Client: My target is the gamma subunit of an archaeal sulfhydrogenase 1, possibly just one domain of it. The site combines strands, loops and a helix.

Target sequence: MRFDSKIVENLKESPRVHIIRLSKPADFSFRPGQWVSVWCDDFVDETNKPVHRAFSIASYDDEPYLELCIARGTGLSAYLQDSPVGTVVHVDGPYGAFALKEGKKCLFIAGGVGISPFRPMIRQALNEGKQVLLIYSIRIPADYIYRKEFEALDHKNFKVVPTITVDHHYKTWEGEHGRIQSFLFRYYKKDFDVYLCGPLPMVEAVIEKLKEMKHPESRIFLDKWS

Starting minibinder, 87 residues: SEARDQERLDQAVSMGQRFLANSDDPDERRRMQDLLGAVARDRAAGATPKQAAAGMIRRIEAMLADPATPPPVKTLLKYQLRTLKLQ

The two are predicted to dock like this:
């Protein structure tokens, strides 16, 4: 489905990430794990053609908007962060085959804006009666997206384990410290379906660790490139 | 099963579609479009998911062996290959 949209909210969620909420048609539907293509007429390449980018849908299916977690970077992402409420954007989607699987235990491993697809996927998994562990890698505590929501989520089947990778400045931090592969053994269970979304170095290091632990490769599911 | 074969194929194709949605480089785009187009043509011609996956694997392996294949494409191809070769 291709439709015209506008920015209805633009929230600085962390030093590098905005939560941007877009209007959507009432008949737009998606599955948790899917993404949309976004572009603006005013943001063009050197051939005067609009630049497109894919963003995972971070909203719930019952929310009246599409929610995107947009890291600044360069190009369209930075342009969208600097765009005011009311800016017209174009949306095409939903797309993607990344989806919750049949297993009863979910391990979501996110880095940075890689949390985006997991927000609606976690709700789906909990509604289906699954156990959910979220391990969320960020650089500093201020980069923790949805912190209030996840820490307030009082569900018997849900646990969140945040970790910071820039450790020396945050001695009062009560989450984990360092790279996920260094402490994964403390939380790991062999019957997890493992979902990975985040920076390529994190994804590669976690996959290597899961192989060393002899986790079945058929139960490791990847999303988001670069 | 055929359902699992279709799921693996869909995942590998979806990885390529997301790559295309984010790439501005004409050579990266052309190479990935050619790969996904070949898979779509095989399926339209009646290839089963297993047959289409086998054809996609052969094409990926040829592209990985080609030194002209750009590094960002080679990175994606390795993960597509992993996905397609799952049991």
């Amino acid at each position: 489905m291709r439709f015209d949209s506008k920015i209805v909210e633009n929230l600085k969620e962390s030093p590098r990430v905005h939560i941007i909420r877009l209007s959507k048609p009432a008949d737009f539907s998606f599955r948790p794990g899917q993404w949309v293509s976004v572009w603006c007429d005013d943001f063009v390449d050197e051939t005067n053609k609009p630049v497109h980018r894919a963003f995972s849908i971070a909203s719930y299916d019952d929310e009246p908007y599409l929610e995107l977690c947009i890291a600044r970077g360069t190009g369209l992402s930075a342009y969208l962060q600097d765009s005011p409420v009311g800016t017209v954007v174009h949306v095409d989607g939903p797309y993607g085959a990344f989806a919750l699987k049949e297993g009863k235990k979910c391990l979501f491993i996110a880095g940075g804006v890689g949390i985006s697809p997991f927000r609606p996927m976690i709700r789906q998994a909990l509604n289906e009666g699954k156990q959910v562990l979220l391990i969320y890698s960020i650089r500093i505590p201020a980069d923790y997206i949805y912190r209030k929501e996840f820490e307030a989520l009082d569900h018997k089947n849900f646990k969140v384990v945040p970790t910071i990778t820039v450790d020396h400045h945050y001695k009062t931090w009560e989450g984990e410290h360092g790279r996920i592969q260094s402490f994964l053994f403390r939380y790991y269970k062999k019957d997890f379906d493992v979902y990975l979304c985040g920076p390529l170095p994190m994804v590669e290091a976690v996959i290597e660790k899961l192989k060393e632990m002899k986790h079945p490769e058929s139960r490791i599911f990847l999303d988001k490139w670069s | 099963s055929e359902a699992r074969d279709q799921e693996r194929l869909d995942q590998a194709v979806s990885m390529g579609q997301r790559f295309l949605a984010n790439s501005d480089d004409p050579d990266e785009r052309r190479r990935m479009q050619d790969l996904l187009g070949a898979v779509a043509r095989d399926r339209a011609a009646g290839a089963t998911p297993k047959q289409a996956a086998a054809g996609m694997i052969r094409r990926i392996e040829a592209m990985l062996a080609d030194p002209a294949t750009p590094p960002p494409v080679k990175t994606l191809l390795k993960y597509q290959l992993r996905t397609l070769k799952l049991q």

Consultant: Every structure and binding effect here is computed, with no experimental test. Binder helix 1 lies across target Trp35, Arg53, Ala54, Ala97 and Lys101, while helix 4 meets target Leu200, Glu204, Leu222 and Trp225. Each variant is compared with the template, the best design so far.

Client: Does p.Glu7Lys with p.Asn22Gln weaken or strengthen binding?

Consultant: It greatly weakens predicted binding. In the template, binder Glu7 forms a salt bridge with target Lys101, and binder Asn22 hydrogen-bonds to the backbone of target Ala54. The variant cannot be placed reliably. Repulsion between lysines is plausible, but either mutation could be responsible.

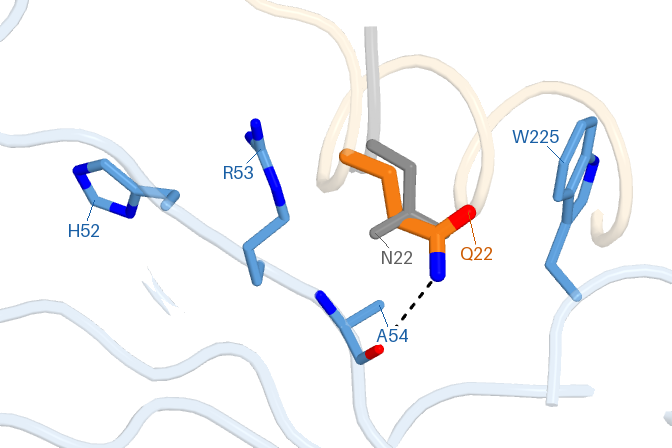
Binder p.Asn22Gln, with the old side chain gray, the new one orange, and target His52, Arg53, Ala54 and Trp225 blue. In every panel, a dashed line is a polar contact in that particular model; some don't hold up in repeat predictions, and the text doesn't count them.

Client: Can you tell me whether p.Glu7Asp with p.Ser14Asp improves affinity?

Consultant: Yes, predicted affinity improves, and both enter the template. Binder Asp7 keeps the bridge to target Lys101. Binder Asp14 retains serine's contacts with target Gly96 and Ala97 and adds a hydrogen bond to Trp35. A carboxylate suits the indole NH, which may explain the pair's gain.

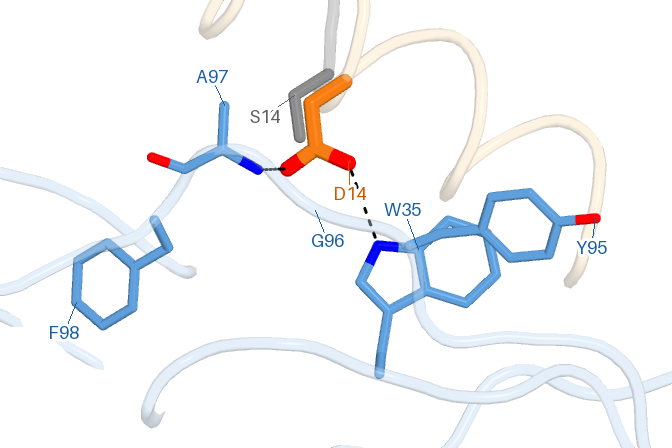
Binder p.Ser14Asp beside target Trp35, Gly96 and Ala97.

Client: Is the variant with p.Asp10Glu and p.Asn22Ile a stronger or weaker binder than the template?

Consultant: Much weaker, as modelled. Binder position 10 only grazes target Ala97 either way. Binder Ile22 still rests on target Arg53 and Ala54, but its hydrocarbon side chain loses the hydrogen bond to Ala54, a possible cause. Binder Arg82 also loses its bonds to the target backbone, which binder Arg8 takes over.

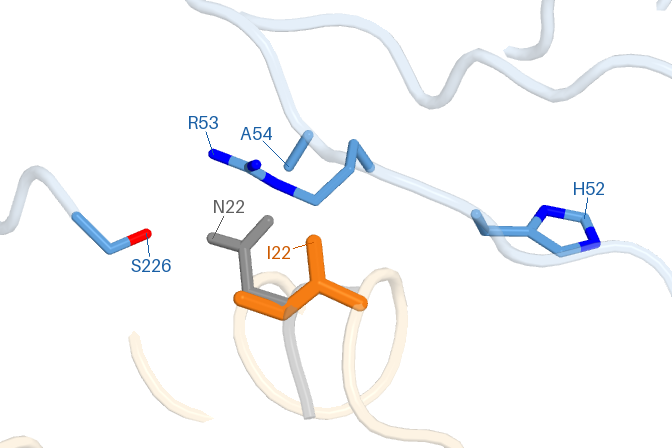
Binder p.Asn22Ile beside target His52, Arg53 and Ala54.

Client: Do p.Asn22Leu and p.Tyr79Gln together weaken or strengthen binding?

Consultant: They sharply weaken predicted binding. Leucine cannot reproduce the side-chain hydrogen bond of binder Asn22, and glutamine lacks the ring that binder Tyr79 lays against target Leu200, Leu222 and Trp225. With no trustworthy bound arrangement, both explanations remain inferences.

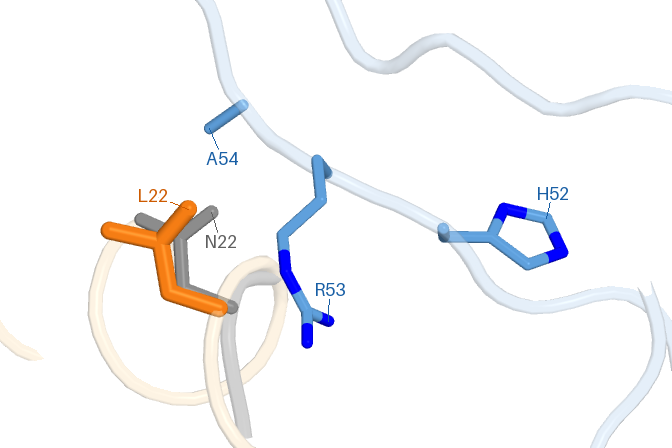
Binder p.Asn22Leu, overlaid on the earlier design's pose, beside target His52, Arg53 and Ala54.

Client: Would p.Ala21Ser with p.Asn22Met improve affinity?

Consultant: No, expected affinity drops steeply. Binder Ala21, which touches target Trp35, turns polar, while binder position 22 loses the amide that bonds to target Ala54. Either could matter, but the variant's placement is too uncertain to show new contacts.

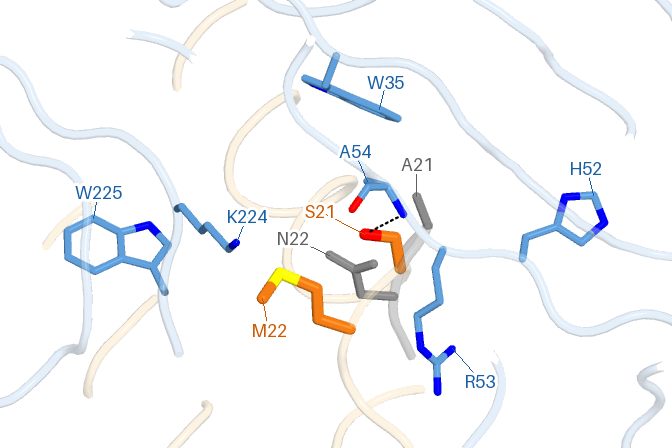
Binder p.Ala21Ser and p.Asn22Met beside target Trp35, Arg53 and Ala54.

Client: Is the variant with p.Gln11Gly and p.Tyr79Gln stronger or weaker than the template?

Consultant: Far weaker, by prediction. Binder Gln79 keeps the hydrogen bond to target Glu204 but loses contact with Leu222, suggesting that the ring's bulk matters. Binder Gln11 has only glancing contacts in the template, yet glycine can destabilize a helix, so it may share the blame.

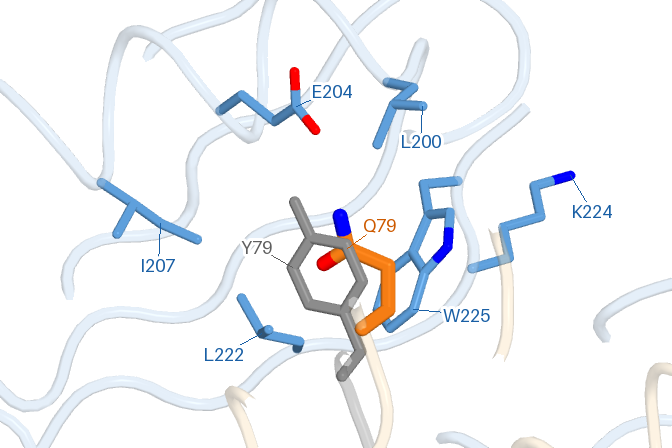
Binder p.Tyr79Gln beside target Leu200, Glu204, Leu222 and Trp225.

Client: Does p.Gln17Ser with p.Leu76Asn weaken or strengthen binding?

Consultant: It strengthens modelled binding, and both mutations carry forward. Binder position 17 just brushes target Trp35 before and after. Binder position 76 trades packing against target Trp225 for contact with Ser226, including a hydrogen bond to its backbone. An amide may suit this end of the target chain, though its effect is not isolated.

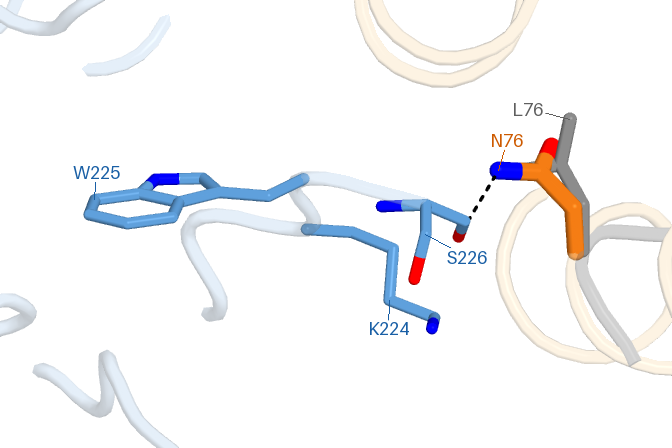
Binder p.Leu76Asn beside target Lys224, Trp225 and Ser226.

Client: Can you say whether p.Asp10Met with p.Asp14Ser improves affinity?

Consultant: No, computed affinity is steady, so the template stands. Binder Met10 remains peripheral. Binder Ser14 keeps the bond to the backbone of target Ala97 and loses the one to Trp35. It also removes a negative charge near target Asp223, which may offset that loss.

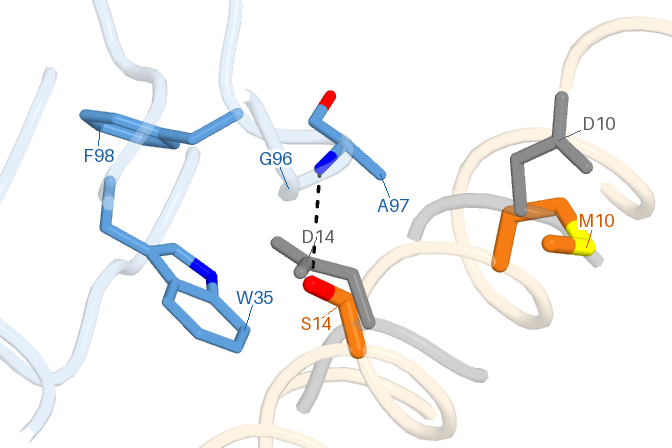
Binder p.Asp14Ser and p.Asp10Met beside target Trp35, Gly96 and Ala97.

Client: Is the p.Arg82Leu variant a stronger or weaker binder than the template?

Consultant: Stronger, in the prediction, and it becomes the template. Binder Arg82 bonds to the backbone of target Glu217 and Ile220, whereas leucine nestles against target Ile207 and Leu222. The binder shifts, and its Arg8 picks up those backbone bonds. The gain probably comes from adding hydrophobic packing while those polar groups stay satisfied.

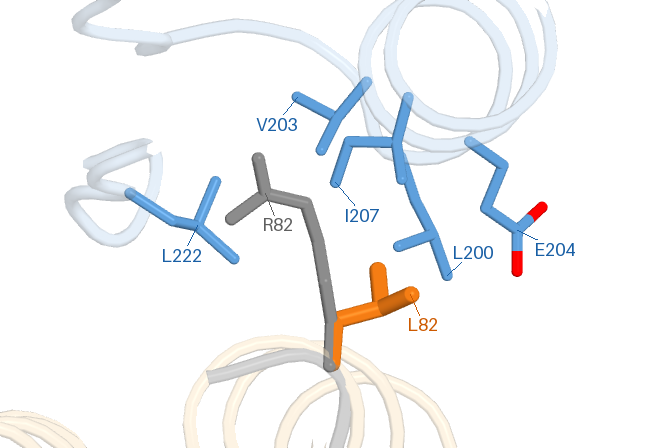
Binder p.Arg82Leu, with the old binder overlaid on the new pose, beside target Val203, Ile207 and Leu222.

Client: Does p.Ala21Val weaken or strengthen binding?

Consultant: Neither; predicted binding is steady, and alanine stays. Binder Val21 reaches beyond target Trp35 to His52, Arg53 and Ala54. However, binder Asn22, Asp24 and Leu82 each lose some packing, so the extra bulk seems only to redistribute contact.

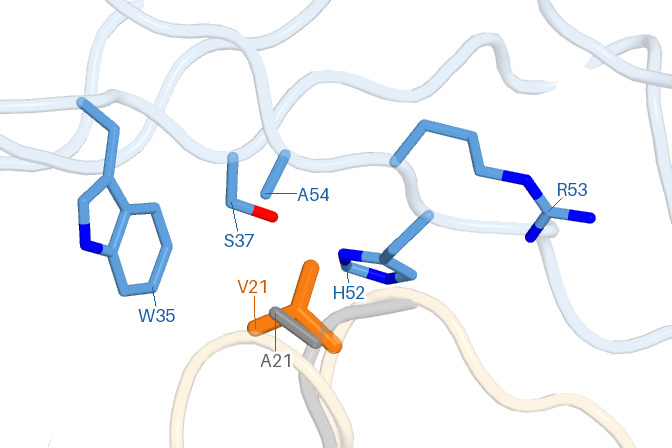
Binder p.Ala21Val beside target Trp35, His52, Arg53 and Ala54.

Client: Does affinity improve with p.Arg18Ala and p.Thr75Ile?

Consultant: No, modelled affinity holds level, and neither is kept. Binder Ala18 still touches target Trp35 and Lys224 but gives up Ala54 and the hydrogen bond to Ser56. Binder position 75 hardly reaches target Leu200 in either form. New bonds from binder Asp14 and Ala21 to the target backbone may compensate.

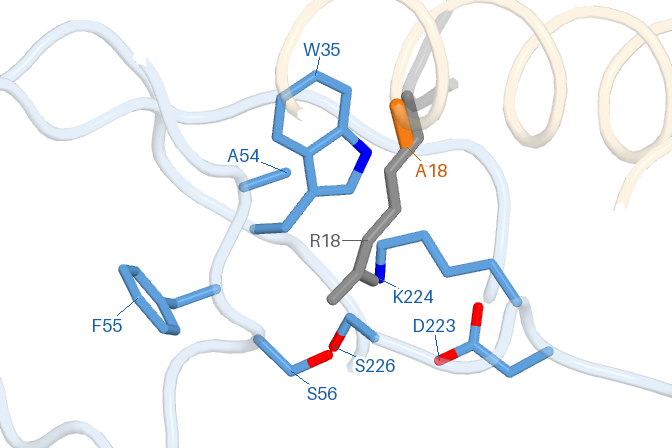
Binder p.Arg18Ala beside target Trp35, Ala54, Ser56 and Lys224.

Client: Is the p.Asn22Ser variant stronger or weaker than the template?

Consultant: Neither; it is predicted to be about on par, and asparagine stays. Binder Ser22 packs less widely, and binder Asp24 loses its salt bridge to target Arg53. The hydrogen bond to the backbone of target Ala54 survives, which suggests that a small polar side chain suffices.

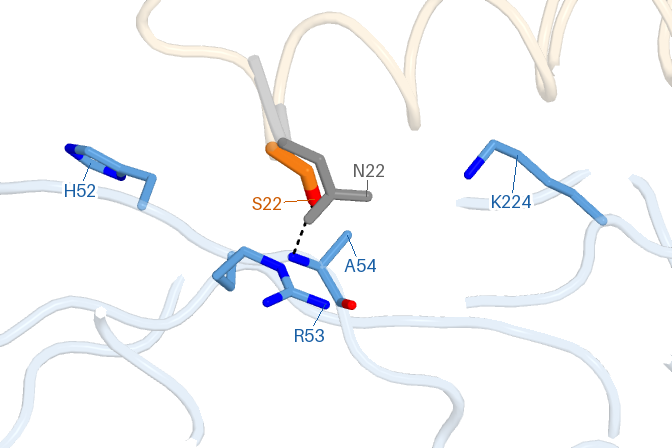
Binder p.Asn22Ser beside target Arg53, Ala54 and Lys224.

Client: Does pairing p.Ala21Val with p.Asn76Ser weaken or strengthen binding?

Consultant: Neither; expected binding is about the same, leaving the template unchanged. Binder Val21 again spreads its contacts around target Trp35, while binder Ser76 mostly lets go of target Lys224, which asparagine leans on. The effects may cancel, or both may be small.

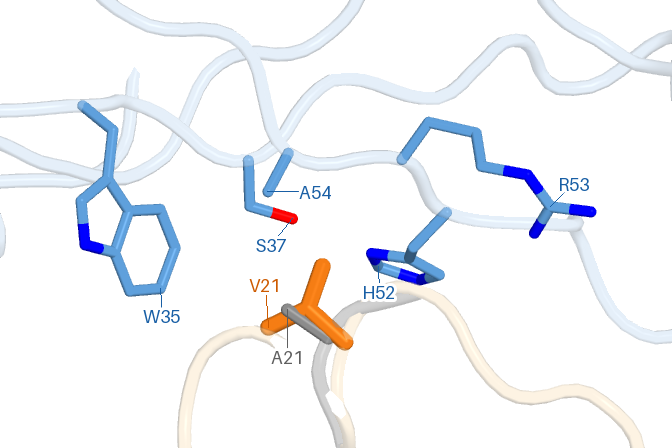
Binder p.Ala21Val beside target Trp35, Ser37, His52 and Arg53.

Client: Can you tell me whether p.Arg4Ala with p.Lys78Arg improves affinity?

Consultant: No, predicted affinity is steady, and neither carries forward. Binder position 4 loses contact with target Ser218. Binder Arg78 stays against target Leu200 and adds a salt bridge to Glu204. Surface salt bridges often yield little because water competes for the charges, which may apply here.

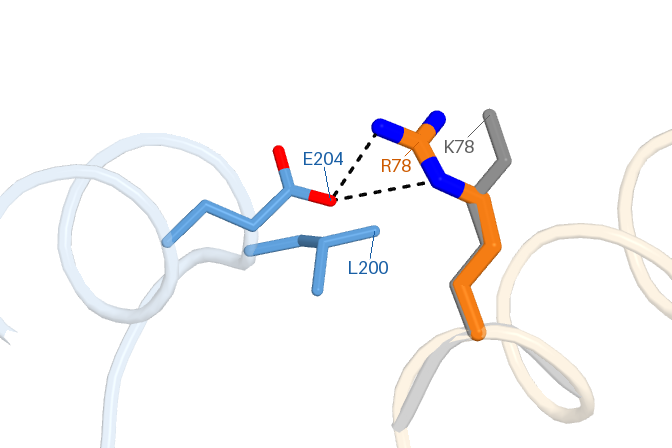
Binder p.Lys78Arg beside target Leu200 and Glu204.

Client: Is the variant with p.Met15Gln and p.Asn22Glu a stronger or weaker binder?

Consultant: Neither; computed binding roughly matches the template, which stays. Binder Gln15 keeps methionine's contact with target Lys224 but loses Leu222 and Asp223. Binder Glu22 retains a hydrogen bond to the backbone of target Ala54 and gains a salt bridge with Lys224, perhaps balancing the lost packing.

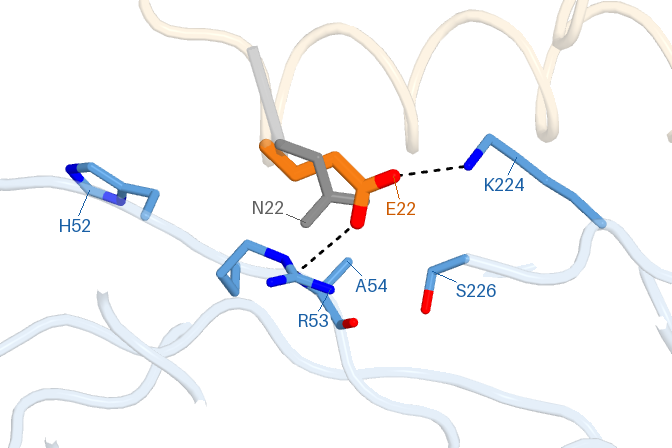
Binder p.Asn22Glu beside target Arg53, Ala54 and Lys224.

Client: Which design is best overall?

Consultant: The one carrying p.Glu7Asp, p.Ser14Asp, p.Gln17Ser, p.Leu76Asn and p.Arg82Leu. It is predicted to bind far better than the start, with a confidently modelled interface.

Its sequence: SEARDQDRLDQAVDMGSRFLANSDDPDERRRMQDLLGAVARDRAAGATPKQAAAGMIRRIEAMLADPATPPPVKTNLKYQLLTLKLQ

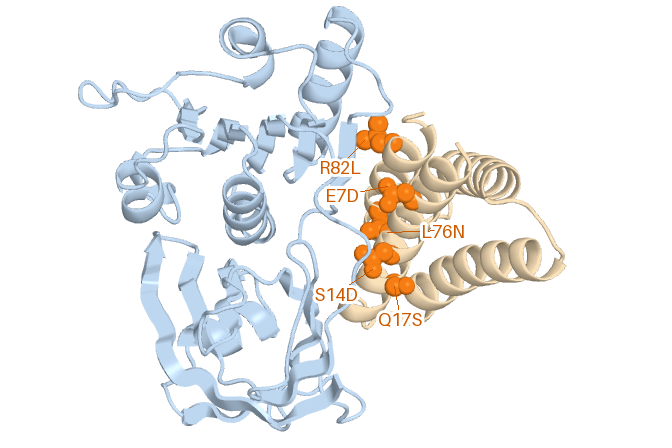
The whole final complex, with the target pale blue, the binder pale orange and side chains that differ from the start as orange spheres.

Client: What does this target want from a binder?

Consultant: On binder helix 1, the predictions favor a residue at 22 that hydrogen-bonds to the backbone of target Ala54, as asparagine, serine and glutamate do. They also favor an acid at binder position 7, facing target Lys101. Binder Asp14 suits target Trp35, though serine can do comparably, and binder positions 15, 18 and 21 tolerate some change.

On helix 4, they favor binder Tyr79 and Leu82 against the hydrophobic patch of target Leu200, Ile207 and Leu222, with leucine the only gain shown by a lone mutation. A small polar residue appears to suit binder position 76.

They disfavor variants with hydrophobic residues or glutamine at binder position 22, lysine at 7, glycine at 11 or glutamine at 79. Each of those warnings comes from paired mutations, so the firmest advice is to preserve the backbone hydrogen bond while covering the hydrophobic patch.